Point Mutations in a Minibinder Against a MarR Family Transcriptional Regulator

The target is a DNA-binding MarR family transcriptional regulator from Hyphomicrobiales, and the binder is an 84-residue minibinder.

Target sequence: MIEKAAESEAAKEDWPLLERPGFLARRLHQIHVSLFAERCAEFRITPLQYSLLSALSELGEADQTRLARAVAIDRTTTTGALKRLEVRGLLRRVTSDRDRRSQACRMTPAGAALLAAMEAAARSAHEATVEPLNPEEQATLIGLMKRAVAAHEDRLVSGMPST

Starting binder sequence: MARKKPSPKERRYIEQLRRVARNVSDPKEAFRQALAIFDSAIEDLGIGDGDQPSDEFMREFFEIAEVAARSSPYFRRLLRRRRR

Predicted starting complex, target first:
Amino acid sequence: MIEKAAESEAAKEDWPLLERPGFLARRLHQIHVSLFAERCAEFRITPLQYSLLSALSELGEADQTRLARAVAIDRTTTTGALKRLEVRGLLRRVTSDRDRRSQACRMTPAGAALLAAMEAAARSAHEATVEPLNPEEQATLIGLMKRAVAAHEDRLVSGMPST
Amino acid sequence: MARKKPSPKERRYIEQLRRVARNVSDPKEAFRQALAIFDSAIEDLGIGDGDQPSDEFMREFFEIAEVAARSSPYFRRLLRRRRR
């Protein structure tokens, strides 16, 4: 009886937002952005800007297209973030050895100092994002997210903005 | 770009950077203070997107940053890739 009534009501909303992986991922990301802003406030660096500097430290030298792909964000948003980092002296533009039509970016010593200075705060923001879960649950969540993302790698490459 | 000479107002920020470099012995703390000075200077001087403080300001800022960066693994990557 009760099960039948709940079934009838659920048939009208048989896939609520809170059961959708895409909605949950967006909500978790929004929570992370909020925590990052709070814990890294003194640096005036967004999660995207932090990711761009981190990617650049790993790549050494990279143009805007390569950086946008590395941080999984559209080209226009990436270009704006790189300009703001450049104005603060955290990266600079260089003529690329590979493609002289496209300016590459390199991290400056100030960028390296910034990454070192904010590493603890940035880690704290990531830890806080998943803190309500115990350590085993955190490891499981991260592992499952990595598997899901890896299975769709081709979609990330083909779905990312170009030109 | 034309030579960028500091205004009288900007010279106060440059002196703040020099005081940090002289008086703050912990390189990480010196860099944190230098960042705060940079942000204050940008706001107070009305420096817009795509522009920077004077060359003298940037030199003083980068000197503090280099000291702080020397122990950073990110700085050591920089040195290995393009050092000359």

Both the structures and the binding outcomes described here are computed from modeled complexes of target and binder; none has been measured.

The first mutant carries two mutations, Phe62Tyr in helix 3 of the binder and Leu78Phe in helix 4. It is predicted to bind about as well as the parent, so the starting design remains the parent. Phe62 lies against Gly89 and Ala110 of the target, and Tyr62 keeps both neighbors while its side chain adds a hydrogen bond to the backbone of Gly89. Leu78 sits on Met107 and Pro109, whereas Phe78 only grazes Met107. A polar gain at one position and a nonpolar loss at the other may roughly cancel.

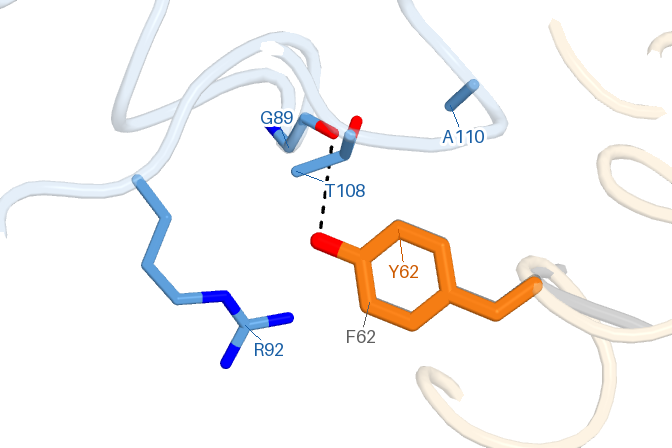
Phe62Tyr, with the old side chain in gray, the new one in orange and target residues Gly89, Arg92, Thr108 and Ala110 in blue. These views use one predicted model apiece and draw its polar contacts as dashes; the description keeps to bonds found in a majority of the models.

The next mutant combines Leu35Phe and Phe38Ile, both in helix 2 of the binder. The pair is predicted to improve binding by a large margin, and this mutant becomes the parent. Leu35 makes only slight contact with the target, but Phe35 fits against Phe43, Ile45, Arg88, Leu90 and Leu114. Ile38 keeps the contact that Phe38 has with Arg88, and nearby Ile42 of the binder now meets Val87 and Arg88. The larger aromatic ring at position 35 probably covers more of this mostly nonpolar patch, though the two mutations are not separated.

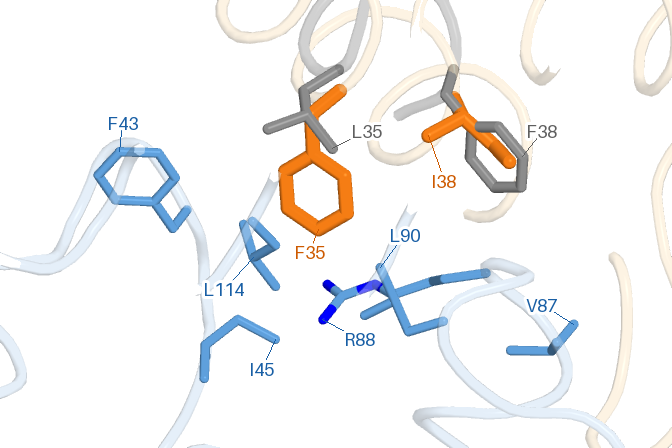
Leu35Phe and Phe38Ile, shown with target residues Phe43, Ile45, Val87, Arg88, Leu90 and Leu114.

Phe35Glu changes the same helix 2 position alone, and it is predicted to impair binding severely; the parent is unchanged. Glu35 forms a salt bridge with the target's Arg88 but gives up the contacts of Phe35 with Phe43, Ile45, Leu90 and Leu114. Elsewhere, the salt bridge between the binder's Arg32 and the target's Glu42 disappears as well. One new ionic pair apparently does not repay the cost of placing a charge among nonpolar residues.

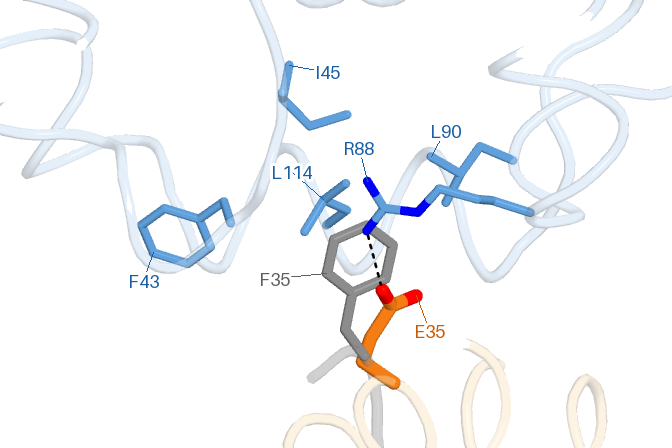
Phe35Glu, shown with target residues Phe43, Ile45, Arg88, Leu90 and Leu114.

Another double mutant joins Glu43Trp, in helix 2, with Asp51Ile, in a loop of the binder. Predicted binding is worse than the parent's, and the parent is kept. Glu43 forms a salt bridge with Arg44 of the target, while Trp43 holds no lasting contact. Asp51 touches Val87 only lightly, and Ile51 loses even that. The lost charge pairing at position 43 is the likelier cause, but the mutations are tested only together.

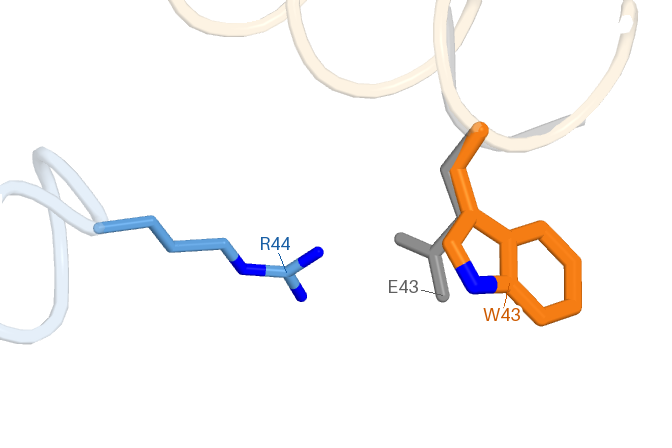
Glu43Trp, shown with target residue Arg44.

Arg32Tyr and Asp39Lys, both in helix 2, come next. Together they are predicted to impair binding greatly, so the parent stands. In the parent, Arg32 pairs with the target's Glu42 and lies on Phe43, while Asp39 forms salt bridges with Arg44 and Arg88. In the mutant, Tyr32 hydrogen-bonds to Arg44 and Lys39 bonds to the backbone of Arg88, but the binder sits in a different pose, which limits a residue-by-residue comparison. A plausible factor is charge: Lys39 brings a positive group to a surface already rich in arginine.

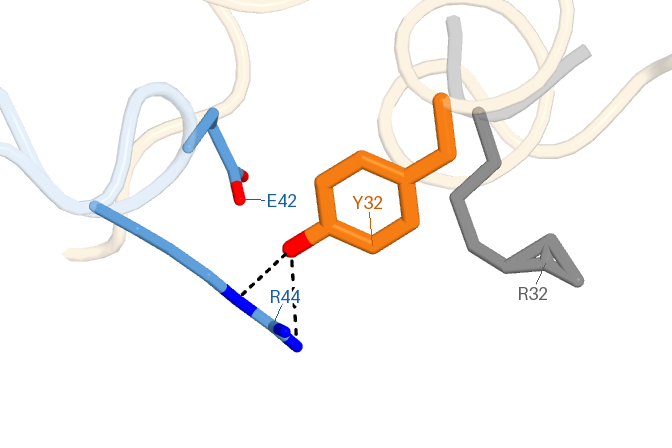
Arg32Tyr, with the old binder laid onto the new pose and target residues Glu42 and Arg44 shown.

In the following mutant, Asp39Gln in helix 2 accompanies Tyr74Phe in helix 4. This combination is predicted to improve binding, and it becomes the parent. Gln39 gives up the salt bridges of Asp39 with Arg44 and Arg88, yet it stays against Arg44 and its side chain hydrogen-bonds to the backbone of Phe43. Phe74 keeps the contacts of Tyr74 with Ala112, Leu115 and Ala116. Removing a hydroxyl from these nonpolar surroundings may help, but the contacts do not show which mutation matters more.

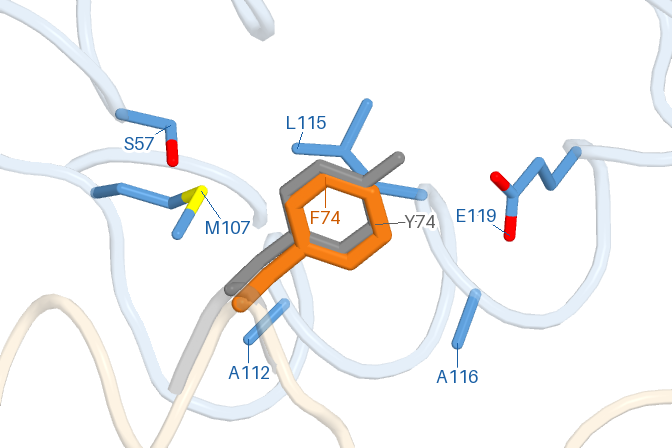
Tyr74Phe, shown with target residues Ser57, Met107, Ala112, Leu115, Ala116 and Glu119.

Ala65Gln, in helix 3, is paired with Phe74Lys, in helix 4. The mutant is predicted to bind far less well than the parent, which is retained. Before the change, Ala65 rests on Ala110 and Phe74 on Ala112, Leu115 and Ala116. Afterward the model settles on no reliable placement of the binder, so there are no new contacts to interpret. Exchanging two nonpolar side chains for polar ones, one of them charged, is a poor match for these alanines and leucine, and that may be the reason.

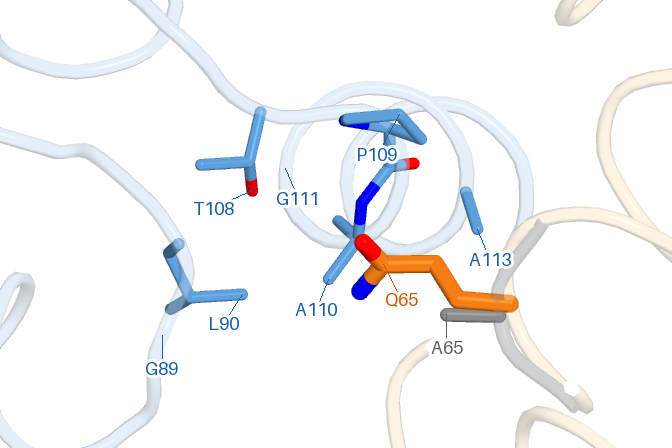
Ala65Gln, laid onto the earlier design's pose with target residues Gly89, Leu90, Thr108, Pro109, Ala110, Gly111 and Ala113.

Phe61Tyr is a single mutation in helix 3. It is predicted to improve binding, and the mutant is the new parent. Phe61 lies against Ala110 of the target; Tyr61 preserves that contact, and its side chain gains a hydrogen bond to the backbone of Arg88. Here the added hydroxyl appears useful because it finds a polar partner while the ring remains in place.

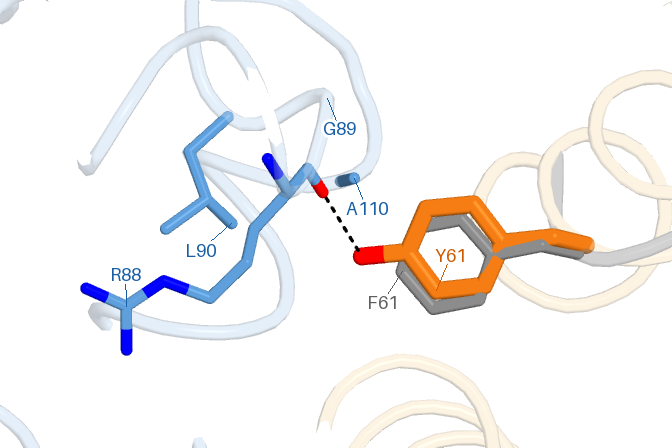
Phe61Tyr, shown with target residues Arg88, Gly89, Leu90 and Ala110.

Phe74Arg in helix 4 is combined with Arg82His in the loop near the binder's C-terminus. The mutant is predicted to bind less well, and the parent does not change. Arg74 still reaches Leu115 but loses Ala112 and Ala116, while His82 picks up contact with Gly60. Two neighbors also let go: Ser72 of the backbone of Ala112, and Arg77 of Ser57. A charged side chain probably suits this nonpolar site less well than a ring, although the mutation at 82 clouds the comparison.

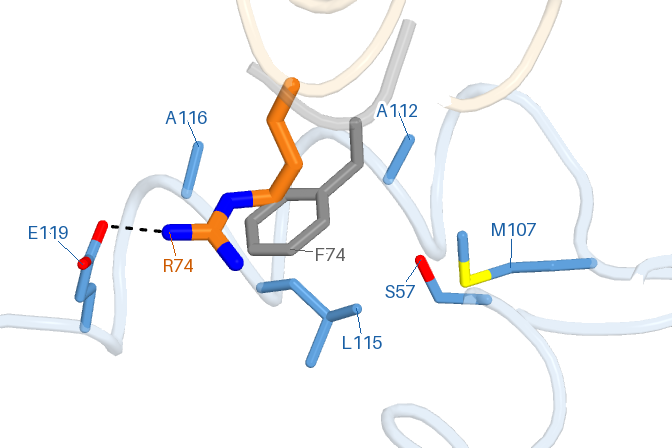
Phe74Arg, shown with target residues Ser57, Met107, Ala112, Leu115, Ala116 and Glu119.

Ala68Leu and Ala69Leu enlarge two adjacent residues of helix 3. Binding is predicted to suffer heavily, and the parent is kept. Taken alone, the new contacts look favorable: Leu68 meets Ala113, and Leu69 meets Pro109, Ala112 and Ala113, where Ala69 touches only Pro109 firmly. Around them, however, Phe62 loses Gly89, Phe74 loses Ala112, and the hydrogen bond from Ser72 to the backbone of Ala112 breaks. The extra bulk may disturb a close fit.

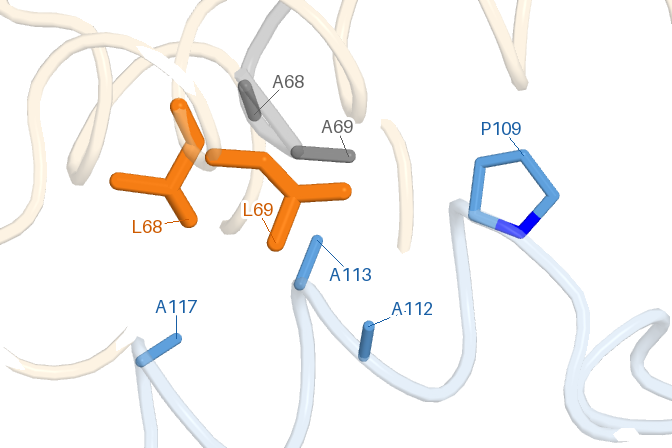
Ala68Leu and Ala69Leu, shown with target residues Pro109, Ala112, Ala113 and Ala117.

Ala69Gly makes one of those positions smaller instead. This mutant, too, is predicted to bind worse than the parent, which remains in place. Gly69 has only faint contact with Pro109, Ala112 and Ala113, and Leu78 of the binder loses Thr108 and Ala112. The missing methyl group likely leaves less nonpolar contact, and glycine's flexibility may also loosen the helix.

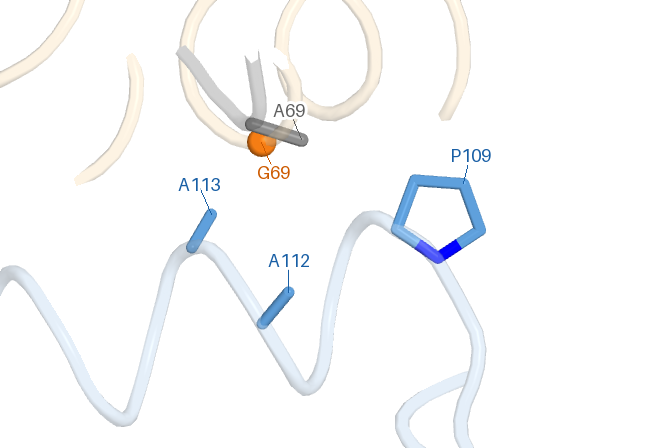
Ala69Gly, shown with target residues Pro109, Ala112 and Ala113.

Tyr61Glu and Glu66Lys both alter helix 3. The prediction is a large loss of binding, so the parent carries on. Tyr61 had bonded to the backbone of Arg88 and rested on Ala110, and Glu66 had lain against Pro109. The mutant yields no dependable pose, and its contacts therefore cannot explain the result. Losing the ring at 61 is one possible cause, but the two mutations are not tested apart.

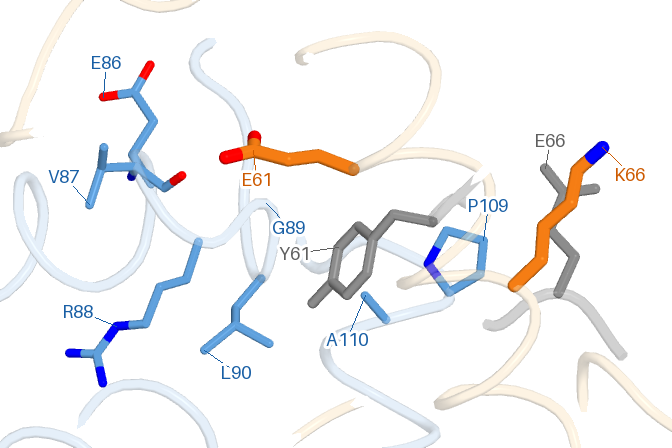
Tyr61Glu and Glu66Lys, laid onto the earlier design's pose with target residues Glu86, Val87, Arg88, Gly89, Leu90, Pro109 and Ala110.

Ile38Thr, in helix 2, stands alone. It is predicted to impair binding, and the parent is unchanged. Ile38 lies along Arg88 of the target, whereas Thr38 keeps no steady contact. Threonine is smaller and more polar than isoleucine, which probably costs nonpolar contact with the arginine side chain.

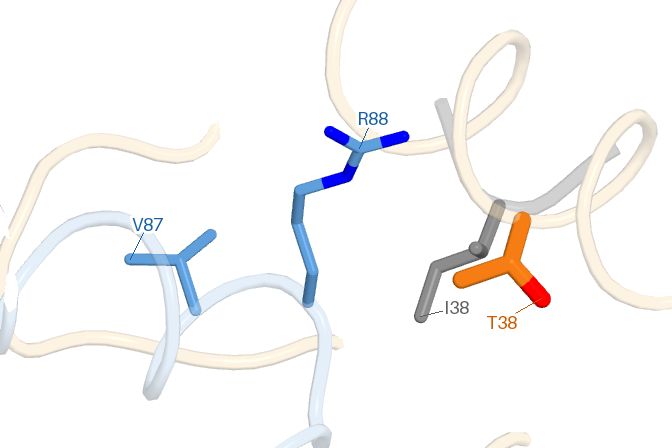
Ile38Thr, shown with target residues Val87 and Arg88.

Ala65Arg in helix 3 is joined by Arg77Gly in helix 4. The mutant is predicted to bind much more weakly, and the parent holds. In the parent, Ala65 sits on Ala110 while Arg77 hydrogen-bonds to Ser57. The model again gives no trustworthy pose. A long, charged side chain in place of a small alanine could crowd the interface, but the loss of Arg77 may contribute just as well.

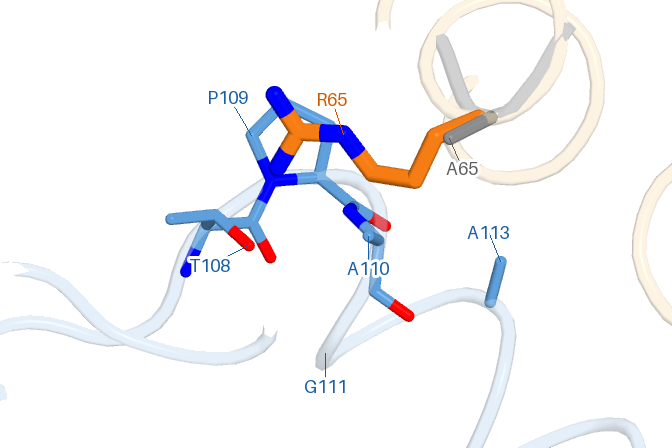
Ala65Arg, laid onto the earlier design's pose with target residues Thr108, Pro109, Ala110, Gly111 and Ala113.

Phe62Ile, in helix 3, and Phe74Leu, in helix 4, replace two aromatic residues with aliphatic ones. Predicted binding is worse, and the parent stays. Ile62 has only weak contact with Gly89 and Ala110, and Leu74 keeps Leu115 but not Ala112 or Ala116. Ser72 and Arg77 again lose their hydrogen bonds, despite a new one from Arg81 to the backbone of Glu58. The smaller side chains are nonpolar, so the likely shortfall is in size and shape.

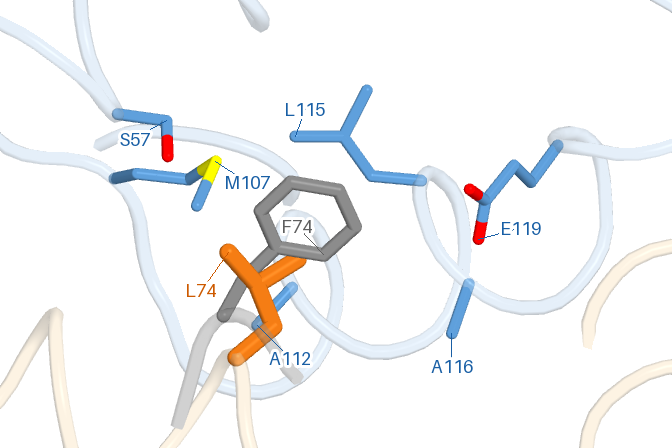
Phe74Leu, shown with target residues Ser57, Met107, Ala112, Leu115, Ala116 and Glu119.

The best design is thus the parent that carries Leu35Phe, Phe38Ile, Asp39Gln, Phe61Tyr and Tyr74Phe, and it is predicted to bind far better than the starting design.

Final binder sequence: MARKKPSPKERRYIEQLRRVARNVSDPKEAFRQAFAIIQSAIEDLGIGDGDQPSDEFMREYFEIAEVAARSSPFFRRLLRRRRR

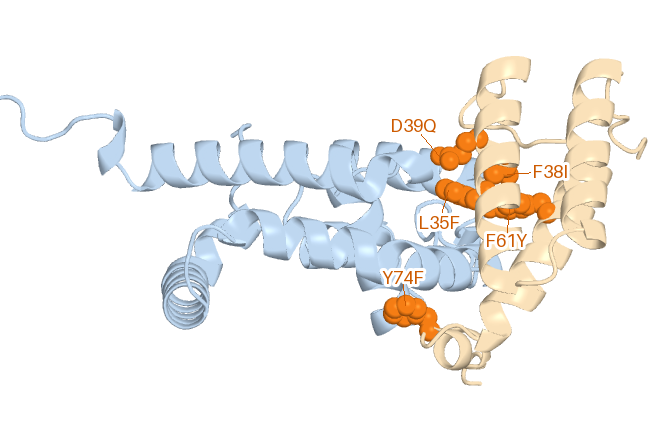
The whole final complex, with the target in pale blue, the binder in pale orange and the side chains that differ from the start as orange spheres.

The predictions favor a binder that meets this target with a largely nonpolar face and a few well-placed polar groups. Position 35 needs a large nonpolar side chain, preferably Phe, against Phe43, Ile45, Leu90 and Leu114; Glu there is strongly disfavored. Position 38 favors Ile over Thr beside Arg88. Position 61 favors Tyr over Phe, since the ring covers Ala110 and the hydroxyl reaches the backbone of Arg88. Ala69 should stay: Gly is worse, and Leu fails alongside Leu68.

Other lessons are less certain because the mutations came in pairs. Position 74 appears to want an aromatic ring against Ala112, Leu115 and Ala116, as Lys, Arg and Leu all appear in weaker mutants. Ala65 is best left small, and Phe62 left aromatic. Near Arg44, Arg88 and Glu42, the predictions support Glu43, Gln39 and Arg32, and they warn against adding positive charge at position 39. Above all, a new contact or salt bridge is no guarantee of better predicted binding if it disrupts the surrounding fit.